# Antibody variants against an IclR-like helix-turn-helix domain

This site asks an antibody to cover a patch of helical leucines and an isoleucine while also satisfying the acids, arginines and exposed backbone groups around it. The target is an IclR-like helix-turn-helix domain-containing protein from Xanthomonadales, and the binder is an antibody Fv. Every structure and binding change described here is a computer prediction, not an experimental observation.

Target sequence: MSSEKYINAAQQRALRTLLILADHDLDGLTPGEIARLLATLPSNTTRDLANLRLAGLAEMLANGRWRITPRVAELAQTLQQNLDKARRRLEEIQRRYSRDHKE

Starting Fv: VH: QVQLVQSGAEVKKPGSSVKVSCKASGYTFFGYNIHWVRQAPGQGLEWMGIIYIIAEKIYYNQRFKGRVTITADESTSTAYMELSSLRSEDTAVYYCARIAMSGYYIEYWGQGTLVTVSS VL: DIVMTQTPLSLSVTPGQPASISCRSSQSLLDSDGNILLHWYLQKPGQSPQLLIYKASNRASGVPDRFSGSGSGTDFTLKISRVEAEDVGVYYCMQSLQLPATFGQGTKLEIK

Predicted starting complex, target first:
């Protein structure tokens, strides 16, 4: 139980809502479906979705269903760009050592 | 394609425990809830419990009164059901079953595991 | 717990003839979003149960159109327009509105 002193139940629930949305079809999920999947009250799901919307991570479609926003894809793209940058830097360092070694 | 492959049949003595495994494939394991249902020979279906893997919640049928323990291991995509203090009336086929994407009904079933409790 | 009551418990049908199975719940299975949380499963001999009908009237993928479900509130019906040999088995209704999920007693369908 000691690890639980840093755990906030509402924050965890909102993050798990994001994971459910990310794991499911881009046609989206209703708040009722989300609440059922997470074994929580519809009022909790409404609150979590409102916070995810304000964070730019979830959006409501015209039919009332909810899905992740493109911002999630943008975060993944930024990570990929940073990995590519690190790879290029590593290759540059390796070329320097490889050239010096052969000489 | 969704598959739930369960561990093999077991023969147990009264008073012992059994642990049935349910290995999932063809979908993202942690994203879907797993039910456990049993069926005594010649009898109907009896719901035992559910694990909400993302939510980290577990609910049991009160009829088993603490004899059932349901767990999941995300690293191996495997759910487990353990039934303790076995009695002859626990002789049954035990099923794991996955919920539909919408969360409203059971959609996929494992092949079942026969547990026979006899002296 | 929500009690599910099936009738008949056993049914013997000549091939090509219709069959009808009734399921009653001890309370309404309508949720606050308008979903009817009553589902039908078929367990063929020696097999696991398989989904036939979800949310009272929707056929699952791969289920022949001779199977249809209807009903609302507390009274539900599964119909098979023309029974075939492959339809033999035990039919169960199930509610998913509340935990514990509960099943009807089952209806054994046999061919005459």
């Amino acid at each position: 139980m000691s690890s639980e002193k840093y755990i906030n139940a509402a924050q965890q629930r909102a993050l798990r809502t994001l994971l459910i949305l990310a794991d499911h079809d881009l046609d989206g999920l209703t708040p009722g479906e989300i609440a059922r999947l997470l074994a929580t009250l519809p009022s909790n799901t409404t609150r979590d979705l409102a916070n995810l919307r304000l964070a730019g991570l979830a959006e409501m479609l015209a039919n009332g269903r909810w899905r992740i926003t493109p911002r999630v894809a943008e975060l993944a793209q930024t990570l990929q760009q940073n990995l590519d940058k690190a790879r290029r830097r590593l290759e540059e360092i390796q070329r320097r050592y490889s050239r010096d070694h052969k000489e | 394609q969704v598959q739930l492959v369960q561990s093999g049949a077991e023969v147990k003595k009264p008073g012992s425990s059994v642990k049935v495994s349910c290995k999932a494939s063809g979908y993202t394991f942690f994203g879907y809830n797993i039910h456990w249902v049993r069926q005594a020979p010649g009898q109907g279906l009896e719901w035992m419990g559910i694990i909400y893997i993302i939510a980290e919640k577990i609910y049991y049928n009160q009829r088993f009164k603490g004899r059932v323990t349901i767990t999941a291991d995300e690293s191996t995509s495997t759910a487990y059901m353990e039934l303790s203090s076995l009695r002859s009336e626990d002789t049954a086929v035990y099923y794991c079953a996955r919920i539909a994407m919408s969360g409203y009904y059971i959609e996929y079933w494992g092949q079942g595991t026969l547990v026979t409790v006899s002296s | 717990d929500i009690v599910m009551t099936q009738t008949p418990l056993s049914l013997s049908v000549t091939p090509g003839q219709p069959a009808s199975i009734s399921c009653r719940s001890s309370q309404s299975l309508l949720d606050s979003d308008g979903n009817i949380l009553l589902h039908w499963y078929l367990q063929k001999p020696g097999q696991s149960p398989q989904l036939l009908i979800y949310k009272a009237s929707n056929r699952a993928s791969g289920v022949p159109d001779r199977f249809s479900g209807s009903g609302s509130g507390t009274d539900f019906t599964l119909k098979i327009s023309r029974v075939e040999a492959e339809d033999v088995g035990v039919y169960y209704c199930m509610q998913s509105l509340q935990l514990p999920a509960t099943f009807g007693q089952g209806t054994k369908l046999e061919i005459k």

Numbering is sequential along each chain. At the start, heavy-chain CDR-H1 and CDR-H2 lie against target R16, L19, I20, D23 and L37 to A39. CDR-H3 meets target H24, D25, E33 and R36, and the light chain also reaches R36. Each round mutates the best design so far, called the parent.

1. Light-chain L37→Y replaces a CDR-L1 leucine that only grazes target R36. Predicted binding is weaker, so the leucine stays. The variant cannot be placed reliably on the target, which leaves crowding by the larger ring as no more than a plausible guess.

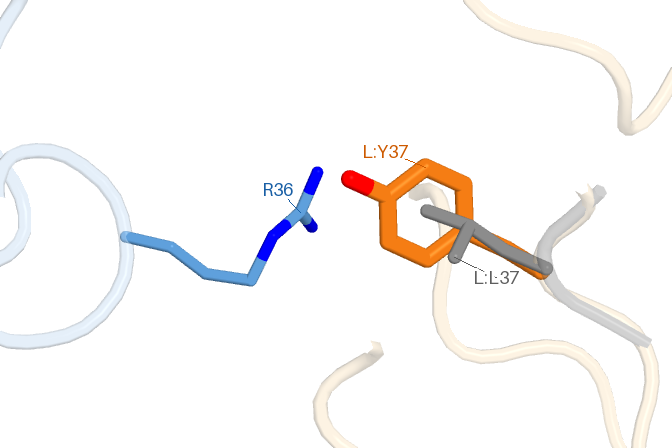
Light-chain L37→Y laid onto the parent's pose near target R36, with the old side chain in gray, the new one in orange and target residues in blue. Each close-up shows one of several predicted models, with close polar atoms joined by dashes; only those that persist from model to model count as bonds in the text.

2. Heavy-chain M101→K changes a CDR-H3 methionine that rests against target H24 and D25 and hydrogen-bonds to H24 through its backbone. Predicted binding is stronger, and this variant becomes the parent. The lysine still lies along H24 and forms a salt bridge with D25, while heavy-chain Y59 gains contact with target A39. Lysine probably suits this spot because it keeps a long aliphatic stem and adds a positive charge beside an acidic loop.

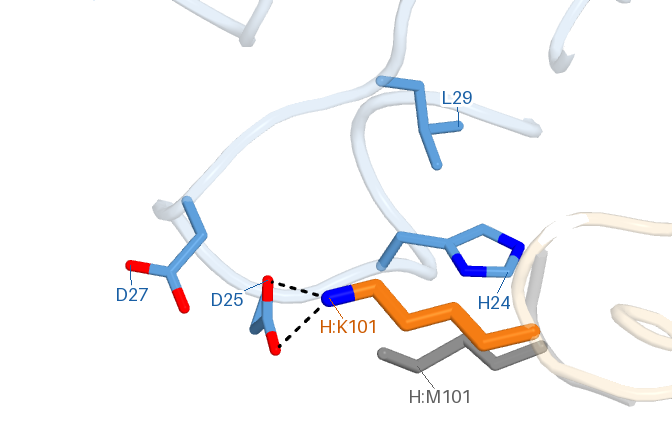
Heavy-chain M101→K with target H24, D25, D27 and L29.

3. Light-chain D33→H alters a CDR-L1 aspartate at the fringe of the interface, just brushing target G32. Predicted binding is about the same, and the parent stands. The histidine sits more closely against G32, but heavy-chain Y59 loses target A39, so one peripheral contact may simply replace another.

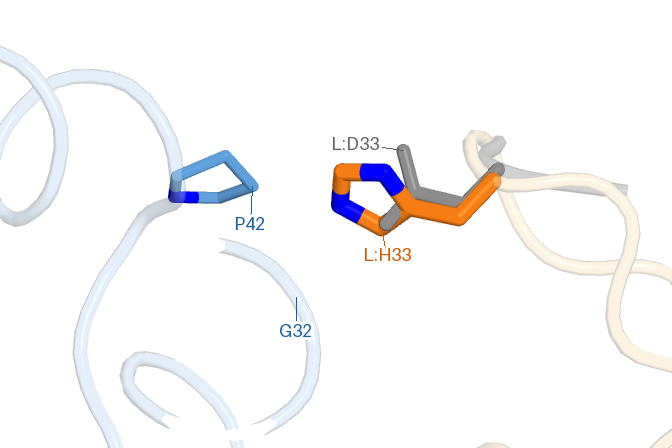
Light-chain D33→H with target G32 and P42.

4. Heavy-chain N33→Q/S102→H changes two loops at once. The CDR-H1 asparagine hydrogen-bonds to the backbone of target L37, and the CDR-H3 serine lightly touches target E33 and L37. The pair leaves predicted binding essentially unchanged and is not kept. The glutamine preserves the backbone bond and leans on L37, while the histidine contacts and hydrogen-bonds to E33. These added contacts do not explain the flat result.

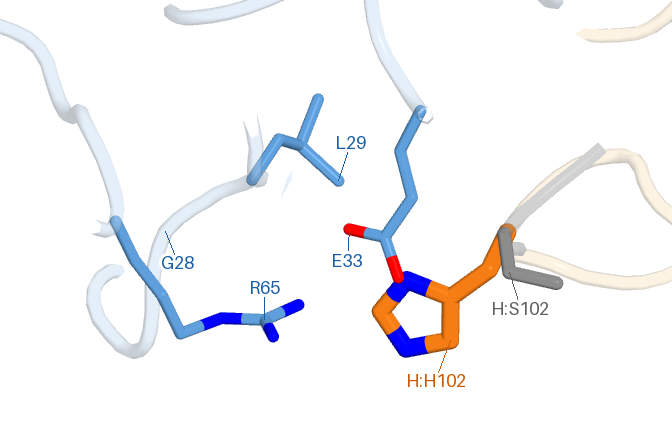
Heavy-chain S102→H with target G28, L29, E33 and R65.

5. Heavy-chain K57→I replaces a CDR-H2 lysine that donates a hydrogen bond to the backbone of target A39. The result is weaker predicted binding, and the lysine is retained. Isoleucine scarcely reaches target L38 and A39, and heavy-chain Y59 also loses its contact with A39. The likely cost is the hydrogen bond, which a short hydrocarbon side chain cannot supply.

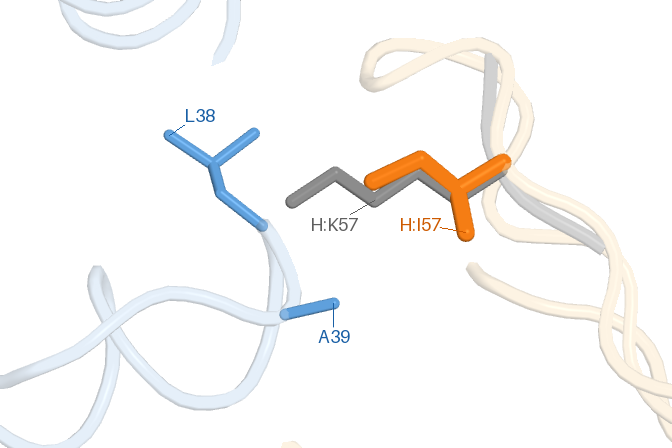
Heavy-chain K57→I with target L38 and A39.

6. Heavy-chain N33→F puts an aromatic ring in place of the amide bonded to the backbone of target L37. Predicted binding is much weaker, and the parent is unchanged. No dependable complex emerges. Since glutamine is tolerated here as part of round 4, the trouble may be a rigid, bulky group with no polar atoms to offer the target backbone.

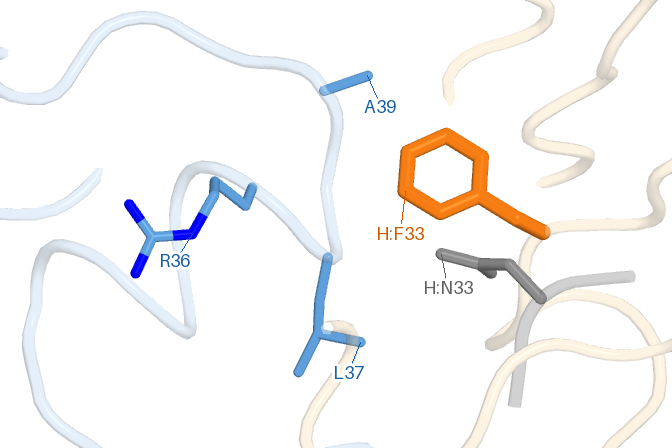
Heavy-chain N33→F with target R36, L37 and A39.

7. Light-chain A101→Y enlarges a CDR-L3 alanine that has no consistent contact with the target. Here predicted binding is stronger, and the tyrosine is carried forward. It hydrogen-bonds to target R36; elsewhere, heavy-chain F30 gains contact with target L19 and heavy-chain Y59 loses target A39. The ring presumably spans a gap that alanine cannot, bringing a hydroxyl within reach of the arginine.

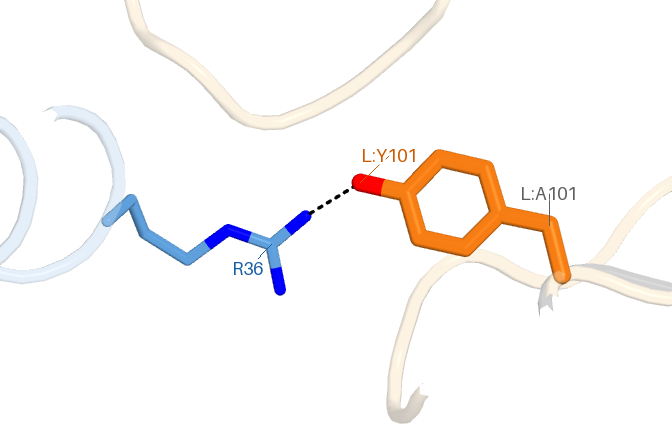
Light-chain A101→Y with target R36.

8. Heavy-chain K57→F/light-chain Y101→T changes the residues that hydrogen-bond to the target's A39 backbone and to its R36, respectively. Predicted binding becomes far weaker, so both parent residues stay. There is no trustworthy pose to inspect. Phenylalanine cannot make the lysine's bond and threonine is probably too short to make the tyrosine's, but their shares of the loss cannot be separated.

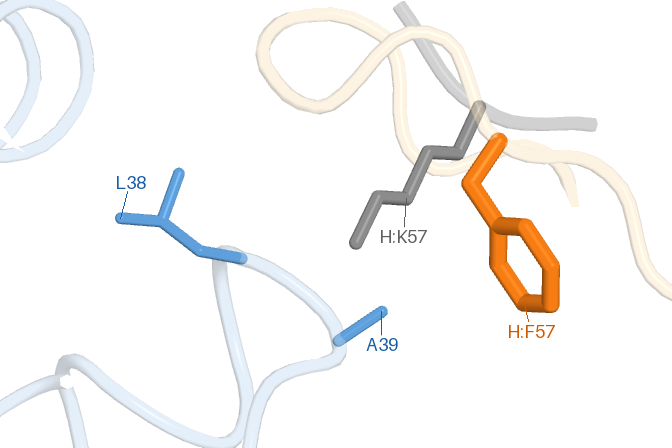
Heavy-chain K57→F with target L38 and A39.

9. Heavy-chain N33→I/A55→E replaces the asparagine bonded to the backbone of target L37 and a CDR-H2 alanine nestled against target L38. Much weaker predicted binding follows, and the pair is dropped. The binding geometry is uncertain. Isoleucine removes a polar partner for the backbone, and glutamate would put a charge against a leucine, so either or both could be responsible.

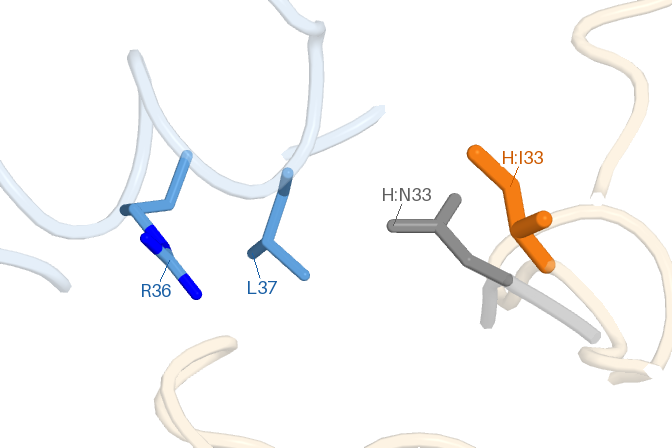
Heavy-chain N33→I laid onto the parent's pose, with target R36 and L37.

10. Heavy-chain Y32→F removes the hydroxyl from a CDR-H1 tyrosine in glancing contact with target H24. Predicted binding holds level, and the parent keeps its tyrosine. The phenylalanine settles against H24, and the backbone of heavy-chain A55 gains a hydrogen bond to target R16. In this parent, the hydroxyl appears to contribute little.

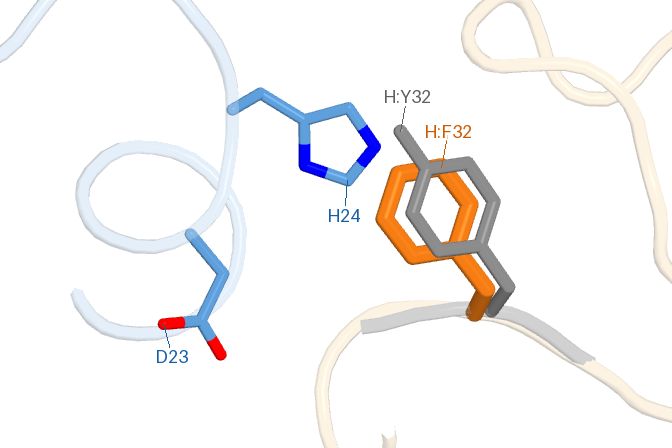
Heavy-chain Y32→F with target D23 and H24.

11. Heavy-chain G31→I/S102→H changes a CDR-H1 glycine that skims target I20, D23 and H24, along with the serine now lying against target E33. Predicted binding is stronger, and both mutations enter the parent. The isoleucine covers target L19, I20 and D23, and the histidine covers target L29 and E33. Heavy-chain T28 gains a hydrogen bond to target D23, and heavy-chain Y32 gains bonds to D23 and H24. In exchange, heavy-chain N33 loses its bond to target L37, and heavy-chain I54 and E56 lose packing against target L19 and R16, respectively. Burying more of the hydrophobic helix face is an attractive explanation, but neither mutation is tested alone, so the credit belongs to the pair.

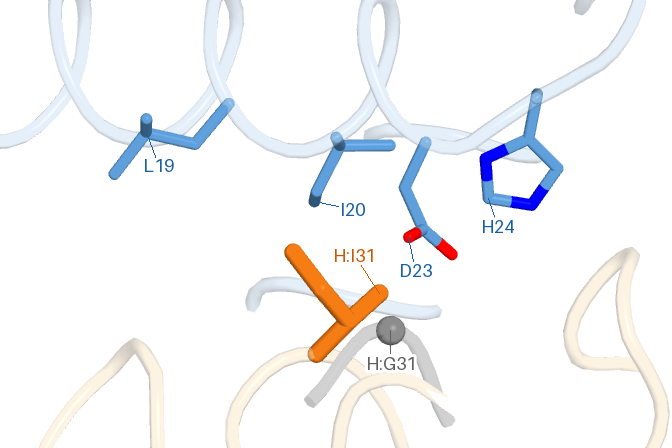
Heavy-chain G31→I with target L19, I20, D23 and H24.

12. Heavy-chain E56→W replaces a CDR-H2 glutamate that forms a salt bridge with target R16. Little changes in predicted binding, and the glutamate stays. The tryptophan lies against target Q12 instead, and heavy-chain K101 gains a hydrogen bond to the backbone of target D23. These contacts may compensate for the salt bridge, or the bridge may be worth little.

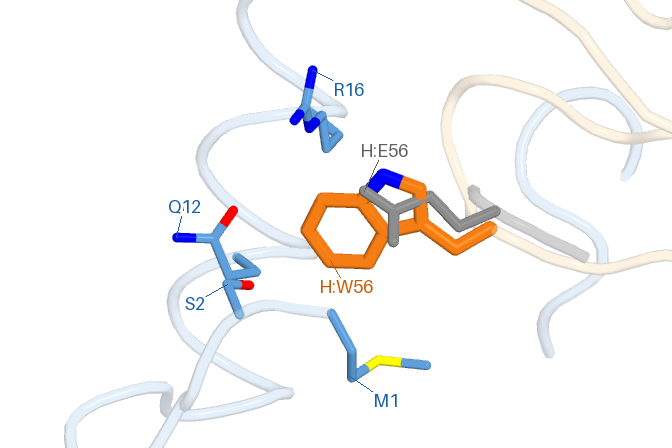
Heavy-chain E56→W with target M1, S2, Q12 and R16.

13. Heavy-chain K57→R/Y104→F alters the lysine bonded to the backbone of target A39 and a CDR-H3 tyrosine lying across target E33 and R36. Predicted binding is weaker, and neither mutation is kept. Phenylalanine preserves both packing contacts, but arginine only brushes A39, and heavy-chain Y32 loses its bond to target H24. Round 5 makes the lost lysine bond a reasonable suspect, although the missing tyrosine hydroxyl could matter too.

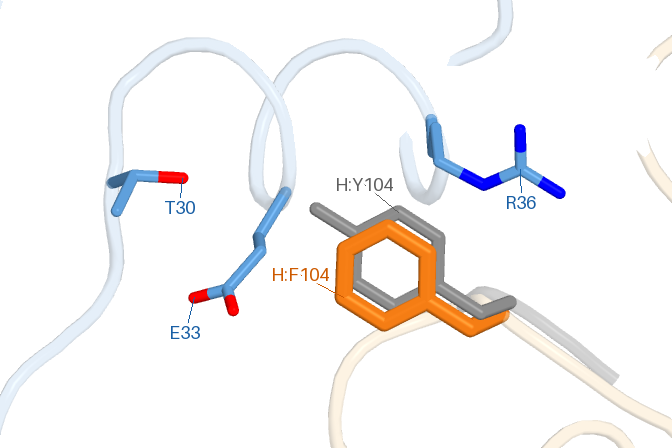
Heavy-chain Y104→F with target T30, E33 and R36.

14. Heavy-chain Y59→R changes a CDR-H2 tyrosine in marginal contact with target A39. With predicted binding about the same, the parent remains. The arginine finds no lasting partner on the target, and heavy-chain Y52 loses contact with target L37. This position seems peripheral, which fits the way its contact comes and goes in earlier rounds.

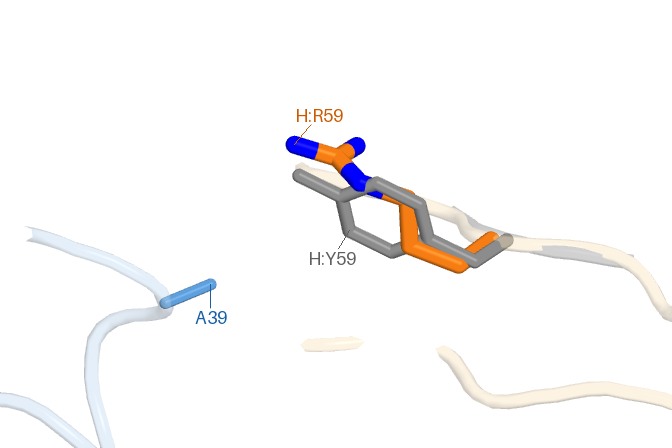
Heavy-chain Y59→R with target A39.

15. Heavy-chain E56→D shortens the acid paired with target R16 by one methylene. Predicted binding hardly moves, and the mutation is not adopted. The aspartate makes no persistent target contact. Since nothing visibly replaces the salt bridge, this suggests, together with round 12, that it adds little, as is common for ion pairs exposed to water.

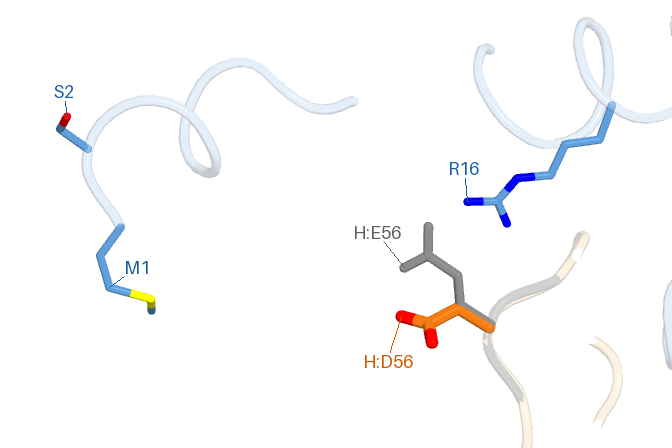
Heavy-chain E56→D with target M1, S2 and R16.

16. Heavy-chain Y104→Q exchanges the ring spanning target E33 and R36 for a flexible amide. This gives weaker predicted binding, so the tyrosine stays. Glutamine still touches R36 but loses E33, and the hydrogen bonds to R36 from the heavy-chain G103 backbone and light-chain Y101 both disappear. The ring probably helps hold the arginine where those partners can reach it.

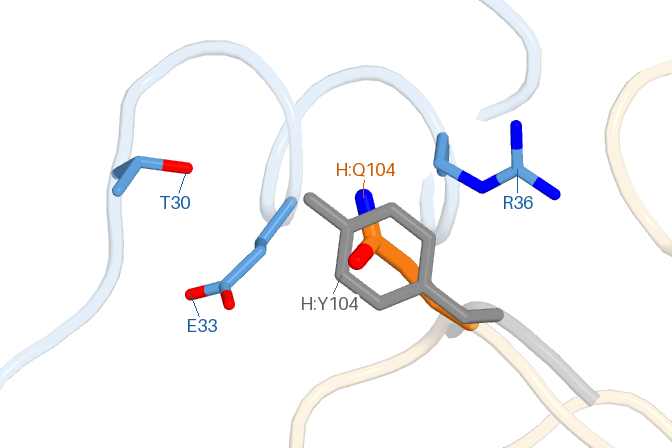
Heavy-chain Y104→Q with target T30, E33 and R36.

The best design overall comes from round 11 and carries heavy-chain G31→I/M101→K/S102→H and light-chain A101→Y. Its predicted binding is much stronger than that of the starting Fv, and its interface is modelled with confidence.

Final Fv: VH: QVQLVQSGAEVKKPGSSVKVSCKASGYTFFIYNIHWVRQAPGQGLEWMGIIYIIAEKIYYNQRFKGRVTITADESTSTAYMELSSLRSEDTAVYYCARIAKHGYYIEYWGQGTLVTVSS VL: DIVMTQTPLSLSVTPGQPASISCRSSQSLLDSDGNILLHWYLQKPGQSPQLLIYKASNRASGVPDRFSGSGSGTDFTLKISRVEAEDVGVYYCMQSLQLPYTFGQGTKLEIK

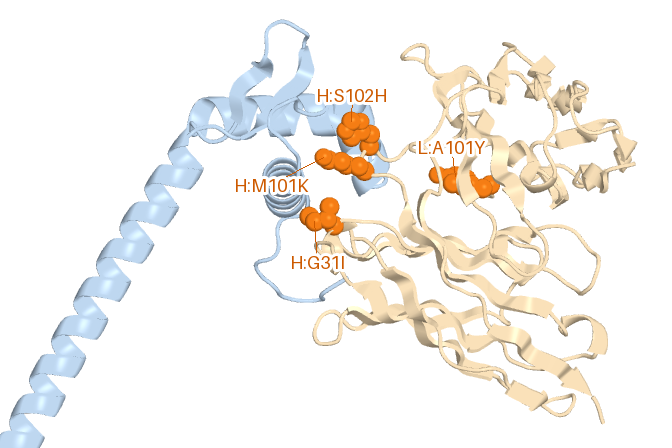
The whole final complex, with the target in pale blue, the Fv in pale orange and the side chains that differ from the start as orange spheres.

The predictions favor hydrophobic cover for target L19, I20, L37 and L38, supplied by heavy-chain F30, I31, Y52, I54 and A55. Beside that patch, the hydroxyl-bearing heavy-chain T28 and Y32 serve target D23 and H24. Lysine is preferred to methionine at heavy-chain 101, near the acidic loop, although its salt bridge to target D25 does not persist in the final model. Heavy-chain H102, favored together with I31, covers target L29 and E33. Target R36 is best met by an aromatic ring at heavy-chain 104 and a tyrosine at light-chain 101, supported by backbone bonds from heavy-chain G103 and light-chain S96. The backbone of target A39 is best served by lysine at heavy-chain 57.

The predictions disfavor replacing that lysine, removing the ring at heavy-chain 104, or putting tyrosine at light-chain 37. They also favor an amide over a bulky hydrophobe at heavy-chain 33, and an acid at heavy-chain 55 is suspect, though never tested alone. Heavy-chain 56 and 59 and light-chain 33 tolerate the mutations tried, with no gain in predicted binding.